Scientist: The target is a Radical SAM protein from Eubacteriales, and the sequence may cover just one domain of it.

Target sequence: MRYKGILHNVLNDAPFIGAIIIAYNCHMSCKDCINEHLKKDVYTISNSTSEIIEQVKLNSLNEGIILSGLEWTEQPDDLVELVQAALADNLKVMVYTHHTESDFFKIVPELRHRSIYVKFGLYELSLKHDQYFSHAVKLATTNQYIKYYGVEMINVDD

Starting binder sequence: MRARASVGGISLYVEDSDDGGAELELTHTADDEDELRAAAREVRRLLRHARLSRITRIKLRRVLGALQREAARLERERRQ

Predicted complex (target, then binder):
Amino acid sequence: MRYKGILHNVLNDAPFIGAIIIAYNCHMSCKDCINEHLKKDVYTISNSTSEIIEQVKLNSLNEGIILSGLEWTEQPDDLVELVQAALADNLKVMVYTHHTESDFFKIVPELRHRSIYVKFGLYELSLKHDQYFSHAVKLATTNQYIKYYGVEMINVDD
Amino acid sequence: MRARASVGGISLYVEDSDDGGAELELTHTADDEDELRAAAREVRRLLRHARLSRITRIKLRRVLGALQREAARLERERRQ
């Protein structure tokens, strides 16, 4: 699959220590003037799913993957493949999307009921809040939220 | 408050503000269980002595757990 890169040992973007895997595809926020330059700034990497997961695991302080960057739903088959491979290796998964919950699972129905975190919602400047957290992750606007779709462990957060 | 802890190939930067934040940088070669346990002791010292936000404490407890888990894994491999 094609992607922009991996950032390891991230503490601030998921409810676990994770590797950010950066999507290269643009979406509606491409109305920002940067998106044409991002498409033309073509440092993309092409690796198999297994190679990507192996790189994540070599950085042993990573507890999971964080699918972020532009928008992974622009690469829906790659998104599904990464999530399923990570879960098969007991890695945690978080996905960032600008979509609503209903639209997200319409695009990637295979991910419904998988044990993943998903951040939903567009950035909305009028709803900006400096101290807004969900699952101990700072979010920019109050219309955004994180939801976990796994089975809750009773003794995890006592 | 600002703090930095560095042991071997492990560097942790903590900036506890209203925004909350911690940044873990692994500069590589933390492949020694003694270095990982030394880093874990420094994180534990921060948790004991610093006044930290709840969000920063959660992140530091994750770092502590990850360091301890990796040190235990290396110990098991050394015994094999």

Every structure and outcome here is computed: none of these binders has been made or tested, and the binding effects are predictions. The first round makes two substitutions in the binder, H28->D on strand 3 and L36->Y on helix 1. What happens?

Colleague: The pair is predicted to strengthen binding, and it becomes the best design so far. Neither H28 nor L36 has a steady contact with the target, whereas D28 and Y36 both pack against the target's L61. The binder's E23 and L24 also gain hydrogen bonds to the target's N12, L24 through its backbone. Some contacts go, including backbone hydrogen bonds from D18 and A22. A likely reason for the gain is that Y36 adds an aromatic surface beside a greasy leucine, but the two changes came together and can't be ranked.

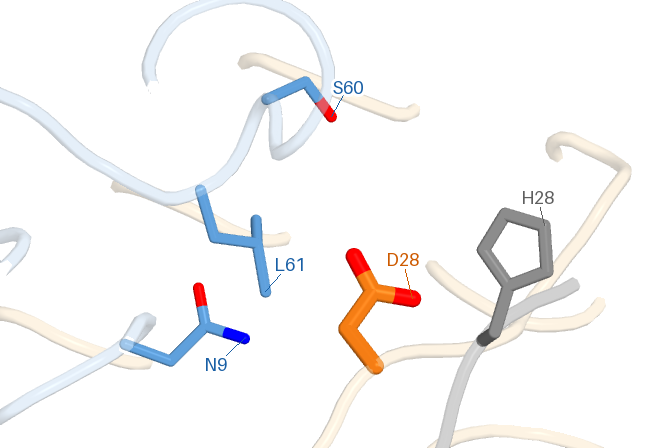
Close-up of H28->D, with the old side chain in gray, the new one in orange and the target's N9, S60 and L61 in blue. The close-ups each come from a single predicted structure, whose polar contacts are dashed; some don't hold up in repeat predictions, and the text doesn't count them.

Scientist: From that design, the next round combines E23->F on strand 3 with L67->T on helix 2. How does it fare?

Colleague: It outperforms its parent in silico and is carried forward as the best design so far. E23 makes a hydrogen bond to the target's N12; F23 gives that up and packs against the same residue. At position 67, the shorter, more polar threonine still packs on the target's L61, as leucine does. The binder's K59 also gains packing on the target's L11. Perhaps the broad phenylalanine ring covers N12 better than glutamate does, though the pair can't show how much each change contributes.

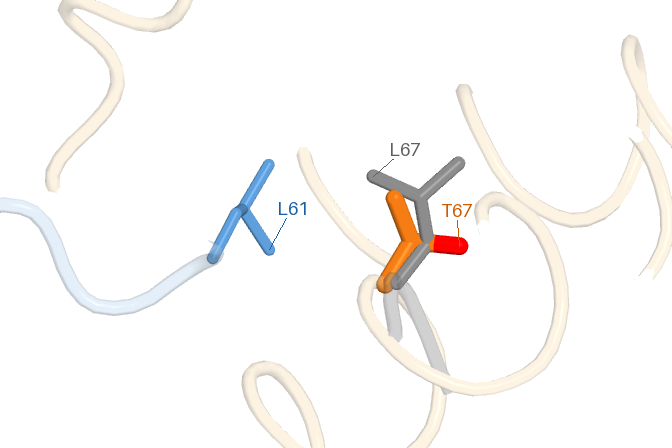
Close-up of L67->T, with the target's L61.

Scientist: Now D19->S, in a loop, and L26->K, on strand 3. Does the interface tolerate them?

Colleague: No, this version is predicted to bind much worse, so the best design so far is unchanged. L26 packs on the target's N9, L11 and L61, and K26 keeps only L61. The backbone hydrogen bond from the binder's L24 to N12 disappears too, as does the packing of D28 and T67 on L61. Residue 19 makes only slight contact either way. The likelier culprit is a charged lysine where a greasy side chain sits among leucines, but D19->S isn't tested alone.

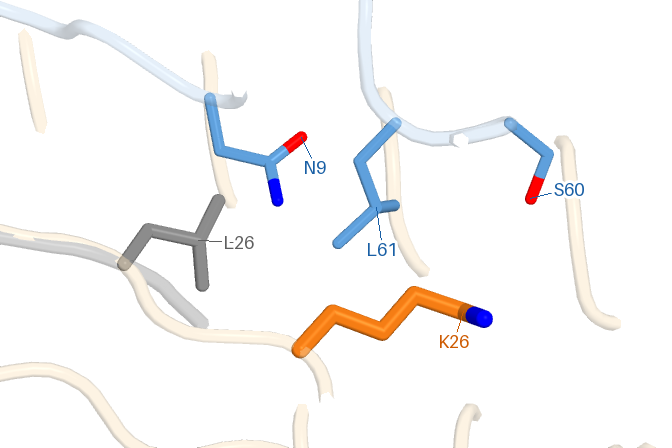
Close-up of L26->K, with the target's N9, S60 and L61.

Scientist: The next pair is T27->I on strand 3 and A50->P in a loop, again on the best design so far.

Colleague: The model sees essentially no change in binding, and the pair isn't adopted. T27 only grazes the target's N9, and I27 has no steady contact at all. Position 50 doesn't touch the target before or after. With so little at stake in the interface, a flat result is unsurprising.

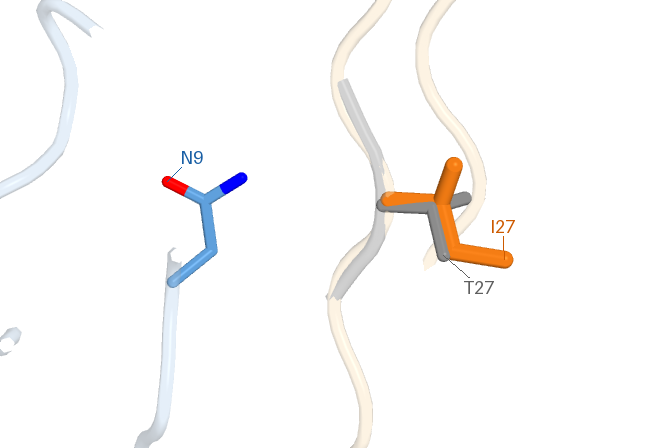
Close-up of T27->I, with the target's N9.

Scientist: What about D19->N in the loop, together with H49->D on helix 1?

Colleague: Predicted binding stays about level, so the best design so far remains in place. Both D19 and N19 make a light contact with the target's Q131, and residue 49 lies away from the target in both versions. Asparagine is close to aspartate in size and stays polar, so losing the charge seems to matter little here.

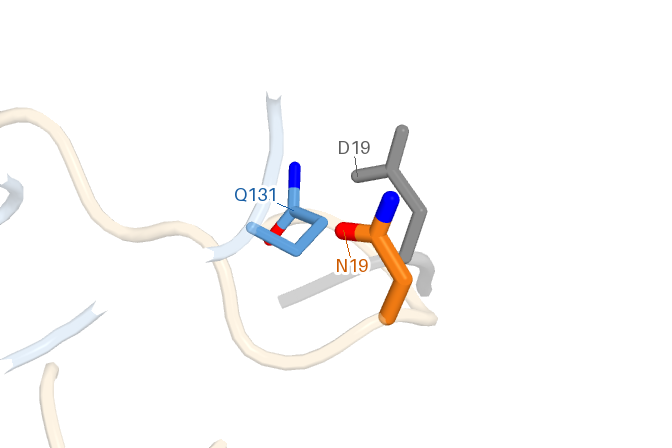
Close-up of D19->N, with the target's Q131.

Scientist: Then D19->N again, this time with D16->S on strand 2?

Colleague: In silico, this one neither outperforms nor underperforms the best design so far, which stands. Position 16 has no steady target contact with either side chain, and N19 again touches Q131 only lightly. Two negative charges are removed from the binder with no clear predicted effect, which suggests that neither is doing much for binding.

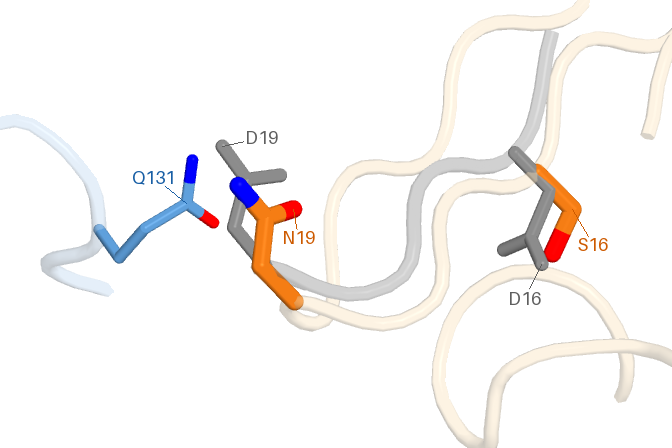
Close-up of D19->N and D16->S, with the target's Q131.

Scientist: And D19->N with D34->E, the second of these on helix 1?

Colleague: It is about as likely to bind as its parent, by the model, and the parent is kept. N19 now packs against the target's Q131 rather than just brushing it, yet the prediction doesn't move. D34->E keeps the negative charge at a position with no steady target contact. The extra contact at Q131 evidently isn't worth much to the model.

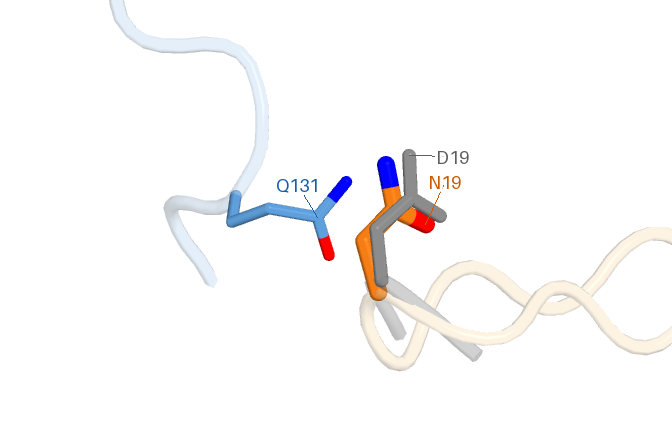
Close-up of D19->N, with the target's Q131.

Scientist: The next round returns to position 23 with F23->L, and adds E70->Y on helix 2.

Colleague: The modelled interface deteriorates badly, and the best design so far stays. L23 only skims the target's N12, where F23 packs on it. Y70 still packs on the target's S60 but loses the hydrogen bond that E70 makes there. D28 picks up a hydrogen bond to S60, which doesn't rescue the design, and K59 and R62 lose their packing on the target's L11 and I17. Losing the aromatic ring and losing the carboxylate could each hurt, and this round can't separate them.

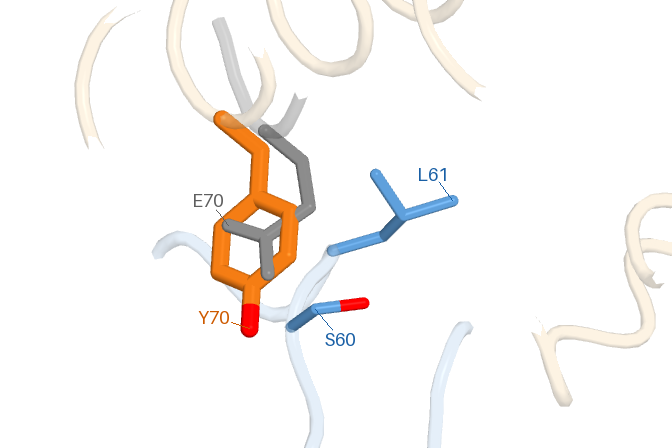
Close-up of E70->Y, with the target's S60 and L61.

Scientist: Now D28->P on strand 3 and T67->L on helix 2. The second restores the starting residue.

Colleague: This underperforms by a wide margin in silico and is dropped. D28 and T67 both pack on the target's L61; P28 just touches N9 instead, and L67 is left with a faint contact to L61. Nearby, L24 loses its backbone hydrogen bond to N12 and L26 its packing on L11. Proline is a poor fit for most strands, so D28->P is the natural suspect, but T67->L may contribute.

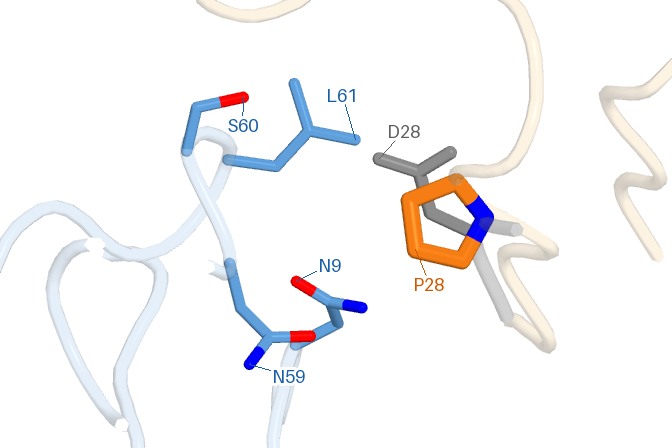
Close-up of D28->P, with the target's N9, N59, S60 and L61.

Scientist: What do Y13->E, on strand 2, and G65->R, on helix 2, do to the best design so far?

Colleague: Very little: predicted binding is about the same, and the substitutions aren't kept. Position 13 has no steady contact with the target in either form. R65 reaches the target's D157, but only marginally, even though their charges are opposite. The binder's R62 also gains a hydrogen bond to the backbone of the target's A14, again without a clear benefit.

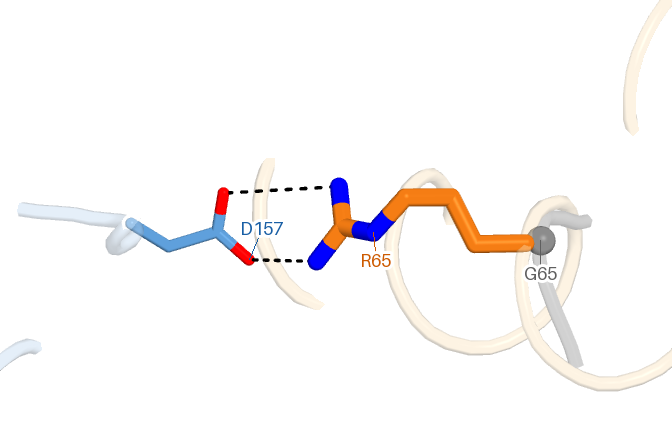
Close-up of G65->R, with the target's D157.

Scientist: The next round replaces two neighbours on helix 2: R69->G and E70->Y.

Colleague: That is predicted to weaken binding severely, so the best design so far holds. R69 forms a salt bridge with the target's E63, and G69, having no side chain to offer, makes no steady contact. Y70 packs on S60 but again lacks E70's hydrogen bond. Y36 gains a hydrogen bond to S60, which isn't enough to compensate. Losing the positive charge opposite E63 is a plausible cause, with the change at 70 possibly adding to it.

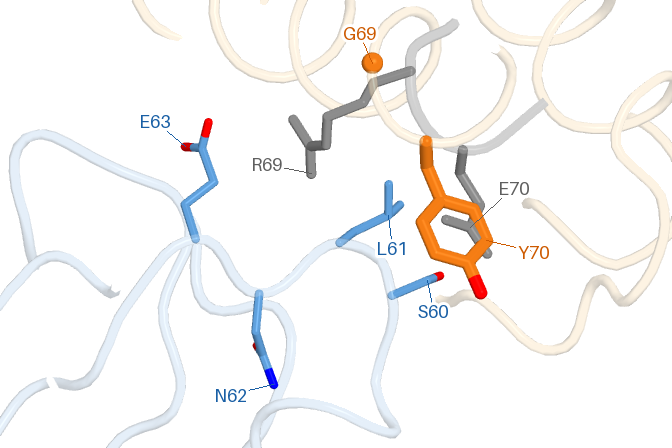
Close-up of E70->Y and R69->G, with the target's S60, L61, N62 and E63.

Scientist: Next come L26->Y on strand 3 and I55->T on helix 2. What does the model make of them?

Colleague: It rates the double variant far less likely to bind, and the earlier design is retained. In that design, L26 packs on the target's N9, L11 and L61, while I55 packs on F133 and A136. The variant has no reliably predicted binding position, so its new contacts can't be read. One inference is that the bulkier tyrosine doesn't suit the space leucine fills, but the smaller, more polar threonine may be just as much to blame.

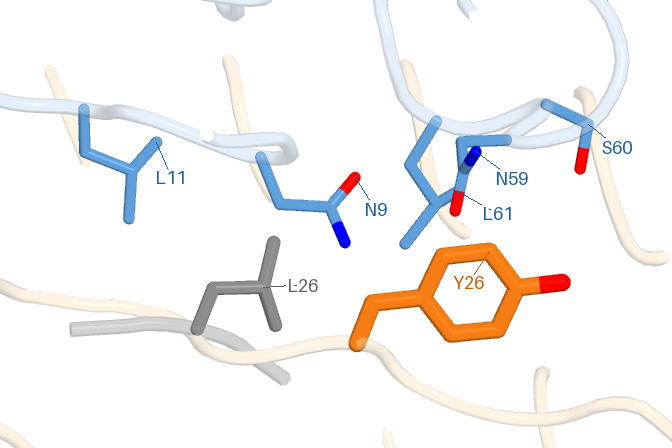
Close-up of L26->Y, laid onto the earlier design's pose, with the target's N9, L11, N59, S60 and L61.

Scientist: Position 55 comes up again, now as I55->A, alongside K59->Q, also on helix 2.

Colleague: The pair is predicted to bind much worse, and it isn't carried forward. A55 barely reaches F133 and loses A136, consistent with its smaller side chain. K59 packs on the target's L11 and hydrogen-bonds to N12; Q59 instead hydrogen-bonds to the backbone of L11. R62 also stops packing on I17. Lost greasy surface at 55 is a reasonable explanation, but the change at 59 can't be cleared.

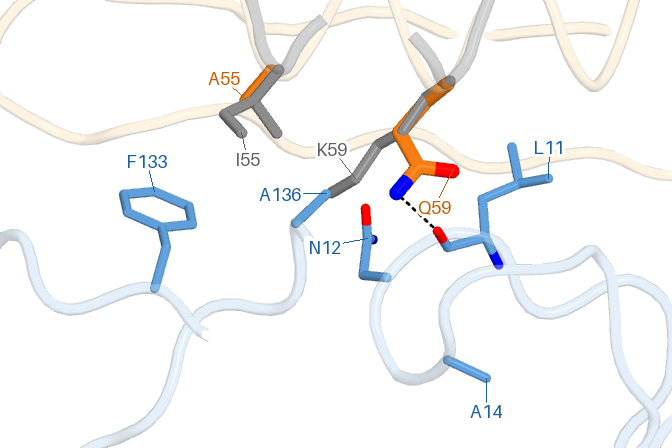
Close-up of K59->Q and I55->A, with the target's L11, N12, A14, F133 and A136.

Scientist: What follows from V63->R and R69->L, both on helix 2?

Colleague: A large predicted loss of binding, which leaves the best design so far where it was. V63 packs on the target's L11, and R69 holds the salt bridge with E63. No dependable pose emerges for the variant, so its replacement contacts are unknown. Chemically, the swap puts a charge beside a leucine and removes one from opposite a glutamate. Either could be costly, and the round doesn't say which dominates.

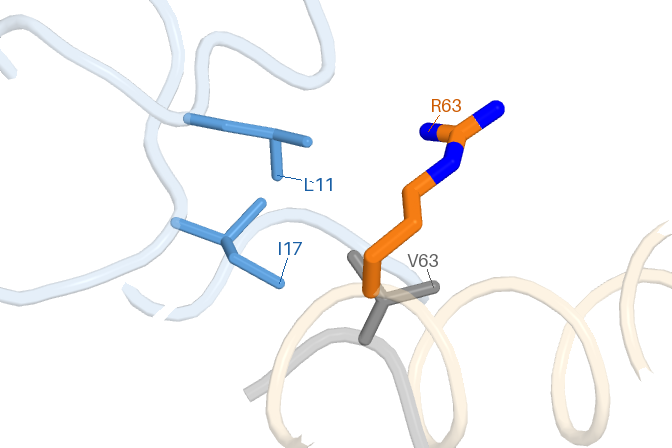
Close-up of V63->R, with the target's L11 and I17.

Scientist: Now Y36->K on helix 1, with E70->R on helix 2.

Colleague: Binding is predicted to be far weaker, so these go no further. Y36 packs on the target's L61, whereas K36 merely touches S60. R70 still packs on S60 but without E70's hydrogen bond, and T67 loses its packing on L61. The contacts fit a loss of aromatic surface at 36 and of the carboxylate at 70, with no way to divide the damage between them.

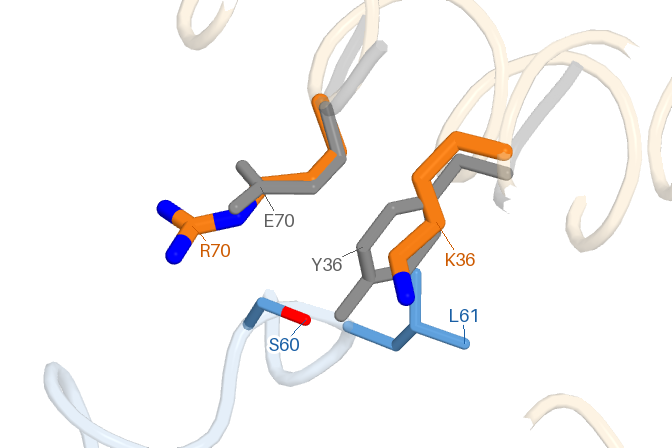
Close-up of E70->R and Y36->K, with the target's S60 and L61.

Scientist: How about L24->P on strand 3 with Y36->W on helix 1?

Colleague: In silico this falls far below the best design so far, which is kept. L24 packs on the target's L11 and makes a backbone hydrogen bond to N12. Proline's backbone nitrogen has no hydrogen to donate and proline often disrupts strands, so L24->P is the stronger suspect. The variant's pose is too uncertain to show what W36 does, so tryptophan isn't ruled out on its own.

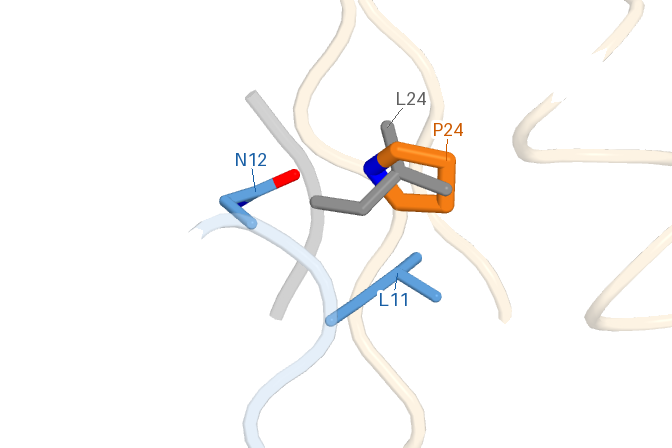
Close-up of L24->P, with the target's L11 and N12.

Scientist: And G20->D on strand 3 with A66->V on helix 2?

Colleague: The modelled interface neither clearly improves nor deteriorates, and the current best remains. D20 gains a backbone hydrogen bond to the target's K138, and V66 packs on I17, L61 and E63, where A66 has only light contact. Meanwhile K59 loses its packing on L11 and T67 its packing on L61. Gains and losses may roughly cancel.

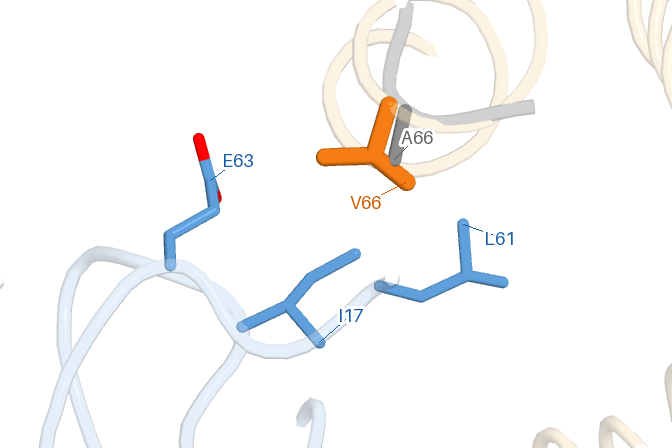
Close-up of A66->V, with the target's I17, L61 and E63.

Scientist: Then D19->N once more, paired with D28->N on strand 3?

Colleague: The model predicts binding about equal to that of the best design so far, which isn't replaced. N28 packs on the target's L61 just as D28 does, and N19 keeps the usual light touch on Q131. Y36 gains a hydrogen bond to S60 with no clear payoff. At 28, a small polar side chain seems sufficient without a negative charge.

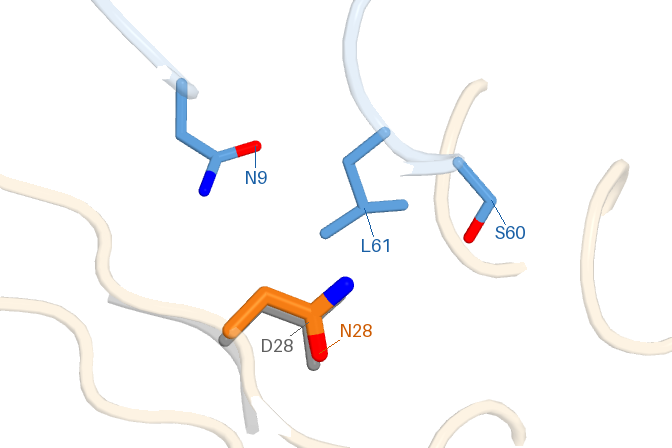
Close-up of D28->N, with the target's N9, S60 and L61.

Scientist: What about F23->I on strand 3 and A66->L on helix 2?

Colleague: This is predicted to bind far worse and is rejected. F23 packs on N12, while A66 lightly touches I17 and L61. The model can't place the variant with confidence, so the new contacts are unreadable. Isoleucine lacks the aromatic ring, which may matter at 23, but a larger leucine at 66 could also be at fault.

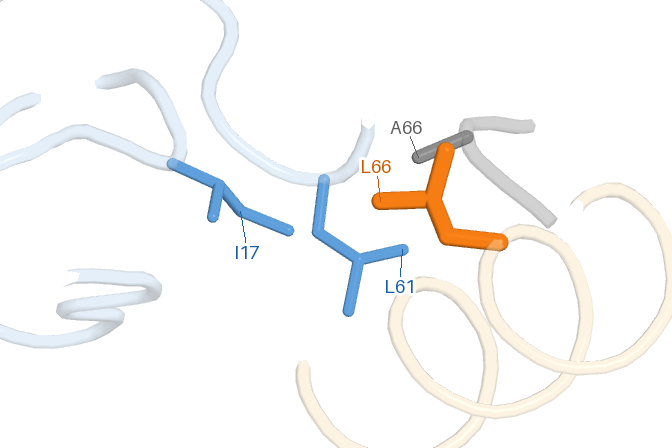
Close-up of A66->L, with the target's I17 and L61.

Scientist: So which design finishes on top?

Colleague: The one from the second round, carrying H28->D, L36->Y, E23->F and L67->T. It is predicted to bind far better than the starting design, with a confidently modelled interface.

Final binder sequence: MRARASVGGISLYVEDSDDGGAFLELTDTADDEDEYRAAAREVRRLLRHARLSRITRIKLRRVLGATQREAARLERERRQ

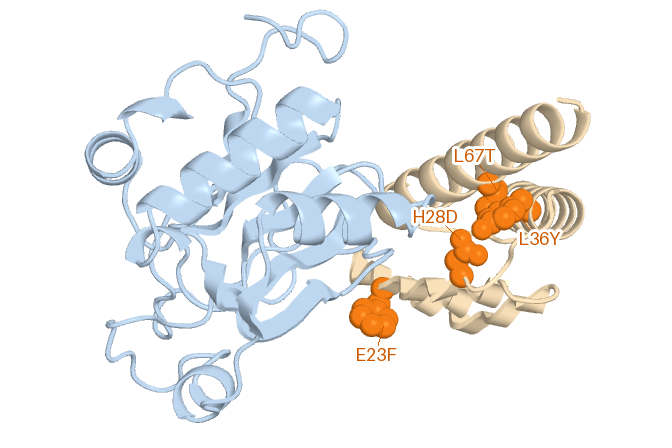
The whole final complex, with the target in pale blue, the binder in pale orange and the side chains that differ from the start as orange spheres.

Scientist: What, then, does this target want from a binder?

Colleague: The predictions favor a greasy strand 3 and helix 2 against the target's L11, L61, F133 and A136. Leucine suits 24 and 26, isoleucine 55 and valine 63. Avoid lysine or tyrosine at 26, proline at 24, alanine or threonine at 55 and arginine at 63, though each was tried only with a partner.

Aromatic residues look best at 23, against N12, and at 36, against L61. Leucine and isoleucine at 23 and lysine at 36 all appear in much weaker designs; tryptophan at 36 is unresolved. At 28, aspartate and asparagine serve about equally, and proline is best avoided. Threonine at 67 belongs to the best design, but its own share is unproven.

On helix 2, keep arginine at 69 for the target's E63 and glutamate at 70 for S60. Every design that changes either is predicted to bind far worse, always with another substitution present. Lysine at 59 is also worth keeping, with less certainty. Position 19 tolerates asparagine, and the residues tried away from the target change little. A new contact at the edge, such as those at Q131 or D157, is no promise of stronger predicted binding.